# Editing a nanobody against a Paenibacillus LpdD-like protein

The target was the LpdD-like chaperone-like domain-containing protein from Paenibacillus.

Target sequence: MSETYNEAVLPGADIRVEAIRQGRDWLFLVSGGDAHIGAVSTSWIEAGQWKVATHTVPGHREDELSAAMALHAAEALGTTVTVAAGIHYDKLRKEDIAEVVEQAWRRFTIELDRVSR

Starting nanobody, numbered sequentially along the chain: QVQLQESGGGLVQPGGSLRLSCAASGFTIRDYTMSWVRQAPGEGREWVSFIFGRVGFTYYADSVKGRFTIARDNVKNTLYLLMDSLKSDDTAVYYCAKGKGEFSPRDYDYWGQGTQVTVSS

This is the structural model for those sequences.
């Protein structure tokens, strides 16, 4: 039994979200596992519509997550938001990806609620 | 009482399109993860797509990504699966499922009866 890393440590259980204020705007760092940046997305308002732009590090697939998080937070906070996401777990099974996405959004929503107060 | 009623299945030619609907009652779909799950003859259940509650984040199985779109109409309290470029491998009974909470992509407490999709070969 080598599970120091047992059922209590599900994929994504170590995901952390840190919000950093930039004047009236925000940056969120979303990290998990072997966390190095995979994608960065910025959302801003232009002519009454929220826009988003994403830069993806080649070979990484956090772009849909970071883009959705940036847009969601920008709309909620009413300001420009950047989300940098670096989430990497070796040997992740397809069924575990949904768990990682779930934990990322749970932690992101908690931090977003904290800063919007 | 929570109920889920799927419709929109049928027989379609390869390359064709279908739109499945899941009318929900007894709860507000925007507050919960909603999912489509399918089961082909002689196979176990295969998760297809989900949409998280209020945040509305969508996610797709690799086998359908780029061809299927999950959507919802919060006014009609109805979940949809828009299926394009259908292949014979998509033949299955498609179920609508309600998650237990806003972020419950694999933990469902209610299921519909299913709707049959058959892609002719």
């Amino acid at each position: 039994m080598s599970e120091t890393y047992n059922e209590a440590v599900l994929p994504g259980a170590d995901i952390r979200v840190e919000a950093i204020r930039q004047g009236r705007d925000w940056l969120f760092l979303v990290s998990g596992g072997d966390a190095h940046i995979g994608a960065v997305s910025t959302s801003w308002i232009e002519a009454g519509q929220w826009k988003v732009a994403t830069h993806t590090v080649p070979g990484h697939r956090e772009d849909e997550l970071s883009a959705a998080m940036a847009l969601h937070a920008a709309e909620a906070l009413g300001t420009t938001v950047t989300v940098a996401a670096g989430i990497h777990y070796d040997k992740l099974r397809k069924e575990d990806i949904a768990e990682v996405v779930e934990q990322a959004w749970r932690r992101f929503t908690i931090e977003l609620d904290r800063v919007s107060r | 009482q929570v109920q889920l009623q799927e419709s929109g299945g049928g027989l379609v030619q390869p390359g064709g399109s279908l739109r499945l609907s899941c009318a929900a009652s007894g709860f507000t779909i925007r507050d919960y993860t909603m999912s489509w799950v399918r089961q082909a003859p002689g196979e176990g259940r295969e998760w297809v797509s989900f949409i998280f509650g209020r945040v509305g984040f969508t996610y797709y199985a690799d086998s359908v990504k780029g061809r299927f779109t999950i959507a919802r109409d919060n006014v009609k309290n109805t979940l949809y699966l828009l299926m394009d470029s259908l292949k014979s491998d998509d033949t299955a009974v498609y179920y609508c499922a309600k998650g237990k909470g806003e972020f419950s992509p694999r933990d469902y407490d209610y299921w519909g009866q299913g709707t049959q999709v058959t892609v002719s070969s």

All structures and effects on binding were predicted by computation rather than measured.

## Trial 1. Phe103Asn

For the Phe103Asn variant, predicted binding strength shrank sharply. In the starting design, the first template, this CDR3 phenylalanine lay against target Trp105 and Arg106, and its backbone hydrogen-bonded to the arginine. The variant could not be placed reliably, perhaps because a small amide cannot cover the surface that a phenyl ring does.

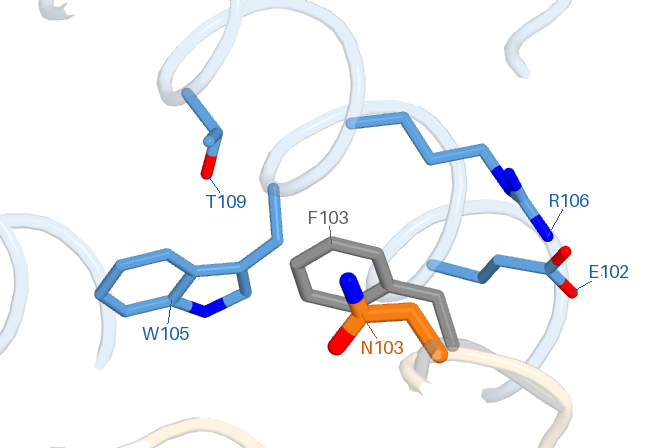
Phe103Asn overlaid on the template's pose, with the old side chain gray, the new one orange, and target Glu102, Trp105, Arg106 and Thr109 blue. Only one of the repeated predictions is pictured each time, with dashes for its possible hydrogen bonds; only those that persist from model to model count as bonds in the text.

## Trial 2. Val55Asn, Phe57Val and Phe103Glu

Together, Val55Asn, Phe57Val and Phe103Glu rendered the binder far less potent in predicted binding. In the template's CDR2, Val55 touched target His72 and Trp105, while Phe57 covered target Leu65, Ala68, Val101 and Trp105. No dependable binding mode emerged. Stripping nonpolar surface from around the target's tryptophan was a likely cause, although no single edit could be blamed.

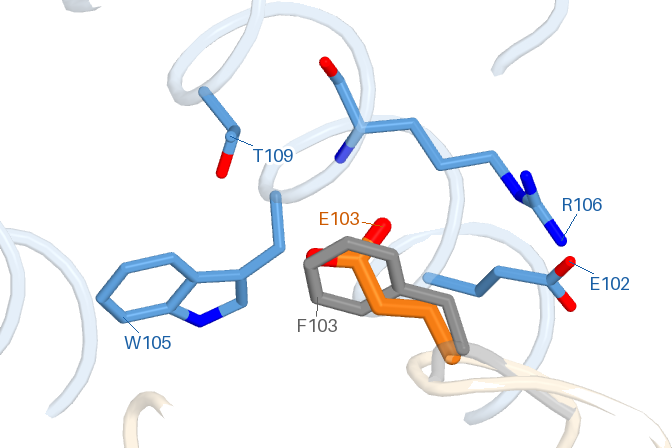
Phe103Glu overlaid on the template's pose, beside target Glu102, Trp105, Arg106 and Thr109.

## Trial 3. Phe52Ile

Phe52Ile was predicted to be affinity-reducing. The CDR2 phenylalanine had reached target Val101, Glu102 and Trp105, whereas isoleucine reached only Trp105. Binder Phe50 picked up target Val101, and binder Arg106 formed a salt bridge with target Asp96, but these gains apparently did not make up for the ring.

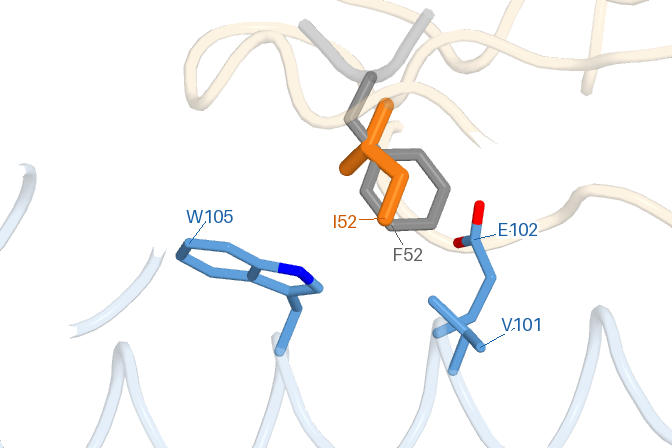
Phe52Ile beside target Val101, Glu102 and Trp105.

## Trial 4. Phe103Asp

With Phe103Asp, computed binding strength fell. Aspartate only grazed target Arg106 and Ile110, giving up the ring's contact with target Trp105, and the binder shifted. Binder Phe50 gained contact with target Val101 and Glu102, but binder Phe52, Phe57 and Pro105 parted from target Val101, Leu65 and Ala98, respectively. A short carboxylate seemed a poor substitute for the ring, even near an arginine.

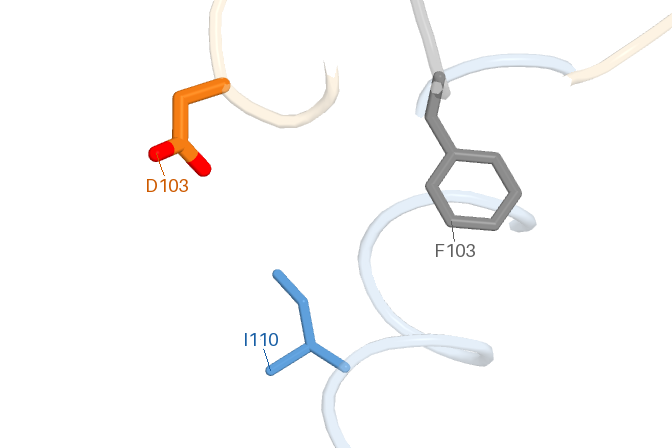
Phe103Asp near target Ile110, with the template overlaid on the new pose.

## Trial 5. Phe52Arg

Phe52Arg made the nanobody a much weaker binder in the prediction. The original ring sat among target Val101, Glu102 and Trp105. Arginine might in principle pair with that glutamate, but the variant found no convincing position. Burying a charge beside valine and tryptophan may have cost more than pairing could repay.

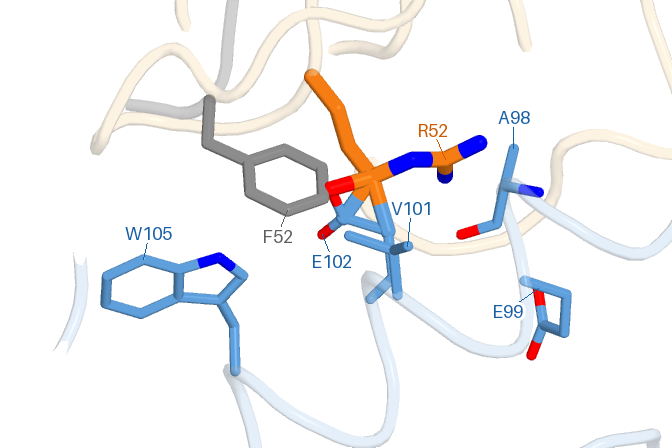
Phe52Arg with target Ala98, Glu99, Val101, Glu102 and Trp105.

## Trial 6. Phe103Leu

Phe103Leu was modelled as strongly affinity-reducing. Like phenylalanine, leucine touched target Trp105 and Arg106 and kept the backbone hydrogen bond, so the contacts did not explain the loss. A flat aromatic face may suit the neighboring indole and guanidinium groups better than a branched aliphatic chain.

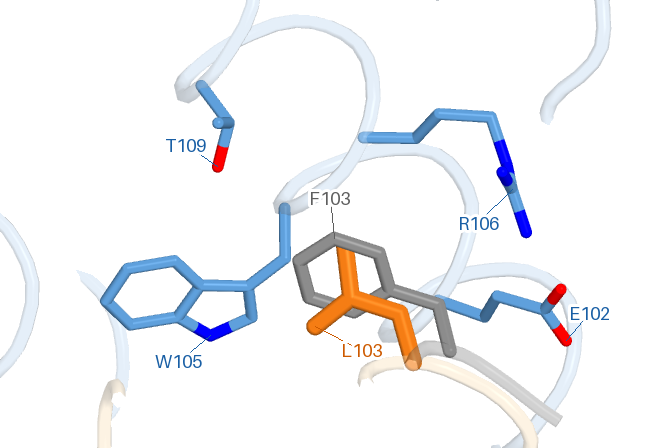
Phe103Leu beside target Glu102, Trp105, Arg106 and Thr109.

## Trial 7. Phe57Tyr

For the Phe57Tyr variant, predicted binding strength grew, and it became the template. Tyrosine covered the same target residues as phenylalanine: Leu65, Ala68, Val101 and Trp105. The edit preserved a ring on this hydrophobic patch while adding a hydroxyl at its edge, but no new contact accounted for the gain.

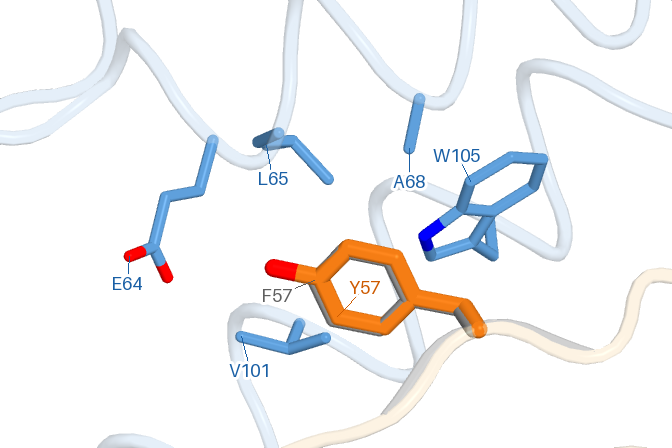
Phe57Tyr with target Glu64, Leu65, Ala68, Val101 and Trp105.

## Trial 8. Phe103Trp

Phe103Trp left the binder far less potent in modelled binding than the Tyr57 template. The indole still met target Trp105 and Arg106 and also reached Glu102, but the backbone hydrogen bond to target Arg106 disappeared. The larger ring may have displaced the loop, suggesting that shape mattered as well as aromaticity. Binder Phe103 was retained.

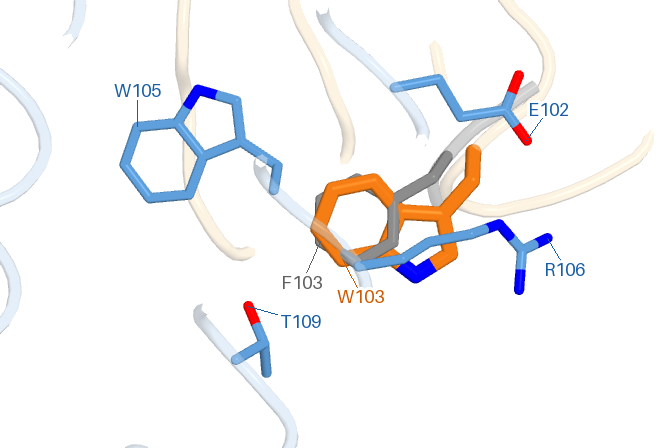
Phe103Trp beside target Glu102, Trp105, Arg106 and Thr109.

## Trial 9. Phe52Leu, Pro105Arg and Asp107Glu

The combination of Phe52Leu, Pro105Arg and Asp107Glu was predicted to be affinity-enhancing, and all three entered the template. Binder Leu52 kept target Glu102 and Trp105 but lost Val101. Binder Pro105 had rested against target Ala98 and Glu102; arginine instead made a backbone hydrogen bond to Glu102, although its charge lay close to target Arg106. Binder Glu107, like the aspartate before it, made no lasting contact.

Elsewhere, binder Trp47 and Tyr59 gained target Ala98, and binder Phe50 gained target Glu102. Binder Val55 left target His72, and binder Phe103 lost its backbone hydrogen bond. Replacing proline frees a backbone NH, which may have helped, but the edits' contributions could not be separated here.

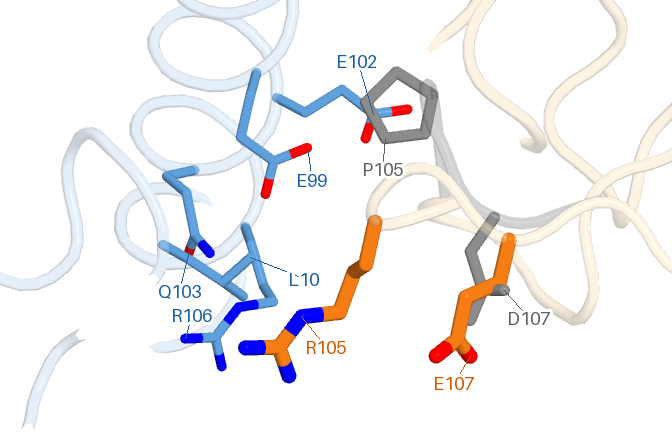
Pro105Arg and Asp107Glu with target Leu10, Glu99, Glu102, Gln103 and Arg106, the previous template overlaid on the new pose.

## Trial 10. Gly99Glu

With Gly99Glu, computed binding strength rose, and the edit was carried forward. The CDR3 glycine had made no stable contact, and glutamate brought a like charge near target Glu102, ordinarily a liability.

The benefit may have been indirect. Binder Arg105 no longer lay close to target Arg106, and now formed a salt bridge with target Glu99 and a hydrogen bond to the backbone of target Pro11. This apparently outweighed losing a hydrogen bond between binder Ser104 and target Glu102 and a salt bridge between binder Arg106 and target Asp96.

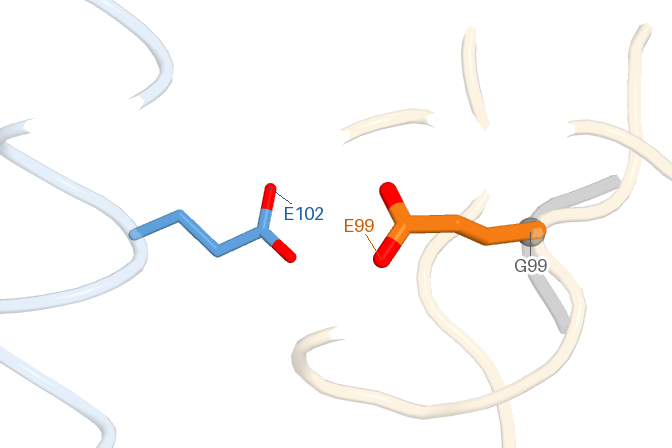
Gly99Glu near target Glu102.

## Trial 11. Arg105Asn

Arg105Asn rendered the binder less potent in predicted binding. The template's arginine extended along target Leu10, Glu99 and Gln103. Asparagine kept contact with target Glu99 and the backbone hydrogen bond to target Glu102, but lost the salt bridge and the bond to target Pro11. New contacts elsewhere, including binder Phe103 with target Thr109, did not compensate, suggesting that arginine's reach and charge mattered.

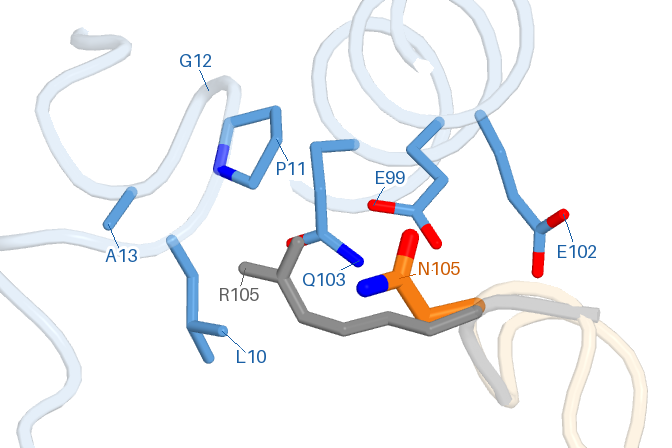
Arg105Asn with target Leu10 to Ala13, Glu99, Glu102 and Gln103.

## Trial 12. Leu52Trp, Ser104Asn and Arg105Asn

Leu52Trp, Ser104Asn and Arg105Asn were jointly computed to be strongly affinity-reducing. Binder Leu52 had touched target Trp105, and the backbones of binder Ser104 and Arg105 had bonded to target Glu102. The variant's placement was too uncertain to assign contacts. Since Arg105Asn alone had cost less, the bulky tryptophan, the added amide at position 104, or both probably deepened the loss.

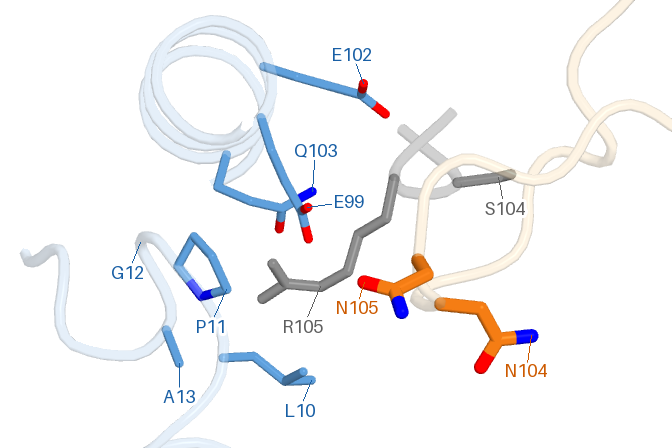
Arg105Asn and Ser104Asn overlaid on the template's pose, with target Leu10 to Ala13, Glu99, Glu102 and Gln103.

## Trial 13. Val55Asn, Tyr59Gln and Arg105Val

For the variant carrying Val55Asn, Tyr59Gln and Arg105Val, expected binding strength dropped steeply. Binder Val55 had met target Trp105, and binder Tyr59 had covered target Ile97, Ala98 and Val101. Amides are generally poor partners for such nonpolar surfaces, and valine cannot reproduce arginine's salt bridge. No trustworthy complex emerged, and each edit's share remained unknown.

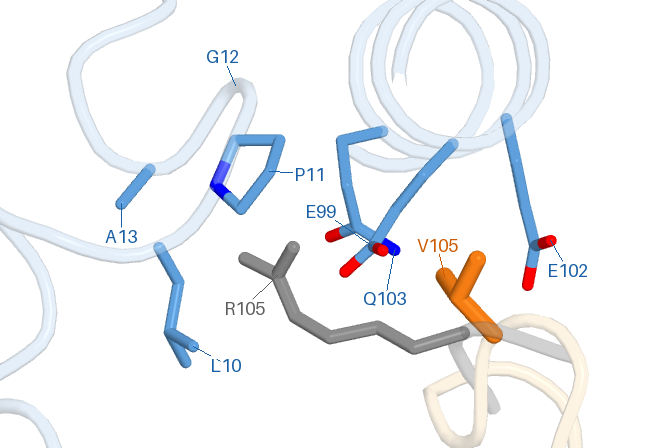
Arg105Val overlaid on the template's pose, with target Leu10 to Ala13, Glu99, Glu102 and Gln103.

## Trial 14. Ser104Asp

Ser104Asp made the nanobody a weaker binder in the prediction. Aspartate preserved serine's backbone hydrogen bond to target Glu102, but binder Phe103 lost contact with that glutamate, and binder Arg105 lost its backbone bond to it. An added negative charge may have unsettled the loop over this acidic surface, even though binder Arg106 regained its salt bridge with target Asp96.

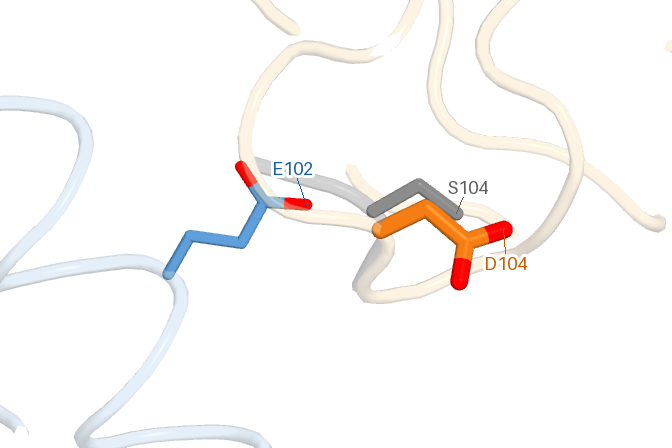
Ser104Asp beside target Glu102.

## Trial 15. Arg105Ala

Arg105Ala was predicted to reduce affinity greatly. Alanine touched target Glu99 and Glu102 but no longer reached Leu10 or Gln103. The salt bridge and the hydrogen bonds to target Pro11 and Glu102 vanished, and binder Phe103 also parted from Glu102. Asparagine had at least preserved the backbone bond, which might explain its milder penalty.

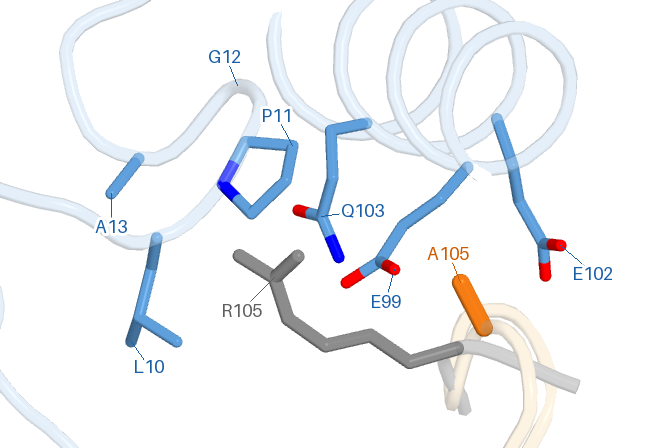
Arg105Ala with target Leu10 to Ala13, Glu99, Glu102 and Gln103.

## Trial 16. Leu52Met, Glu99Gly and Arg105Pro

Leu52Met, Glu99Gly and Arg105Pro together left the binder far less potent in modelled binding. Methionine touched target Glu102 as well as Trp105, and glycine removed the like charge near Glu102. Proline returned to target Ala98 and Glu102 without arginine's polar interactions.

Some starting contacts reappeared, while binder Trp47 and Tyr59 lost target Ala98 and binder Phe50 lost target Glu102. The result fitted the other losses of binder Arg105, although the accompanying edits may have contributed.

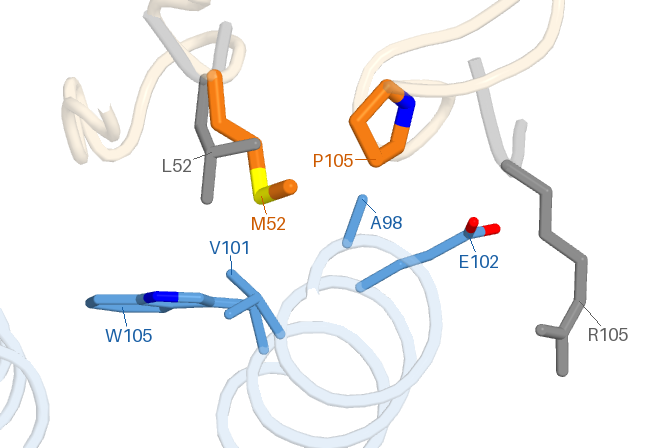
Arg105Pro and Leu52Met with target Ala98, Val101, Glu102 and Trp105, the template overlaid on the new pose.

## The final design and the target's preferences

The best design was the template from trial 10, carrying Phe52Leu, Phe57Tyr, Gly99Glu, Pro105Arg and Asp107Glu. It was predicted to bind far better than the starting nanobody, through a confidently modelled interface.

Final sequence: QVQLQESGGGLVQPGGSLRLSCAASGFTIRDYTMSWVRQAPGEGREWVSFILGRVGYTYYADSVKGRFTIARDNVKNTLYLLMDSLKSDDTAVYYCAKEKGEFSRREYDYWGQGTQVTVSS

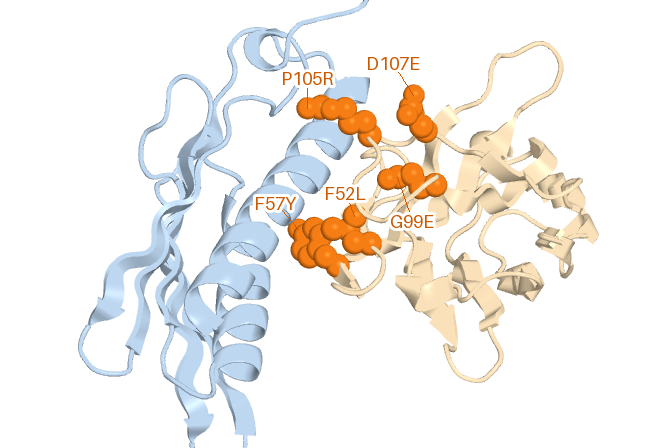
The final complex, with the target pale blue, the binder pale orange, and side chains that differ from the start as orange spheres.

The predictions favored nonpolar and aromatic coverage of the target's helices. Binder Tyr57 outperformed phenylalanine over target Leu65, Ala68, Val101 and Trp105. Binder Leu52, Val55 and Phe103 also gathered around that tryptophan, and position 103 preferred phenylalanine to every replacement tried. Binder Trp47, Phe50, Tyr59 and Arg106 met target Ala98, and binder Lys65 paired with target Glu64, although none was tested alone.

In CDR3, the predictions favored a long, cationic arginine at position 105, bridging target Glu99 and the loop at Pro11, with the backbones of binder residues 104 and 105 bonded to target Glu102. Glutamate at binder position 99 appeared to support this arrangement. They disfavored shortening binder Arg105, placing aspartate at 104, placing arginine or isoleucine at 52, and combinations that traded the binder's hydrophobic contacts for polar side chains.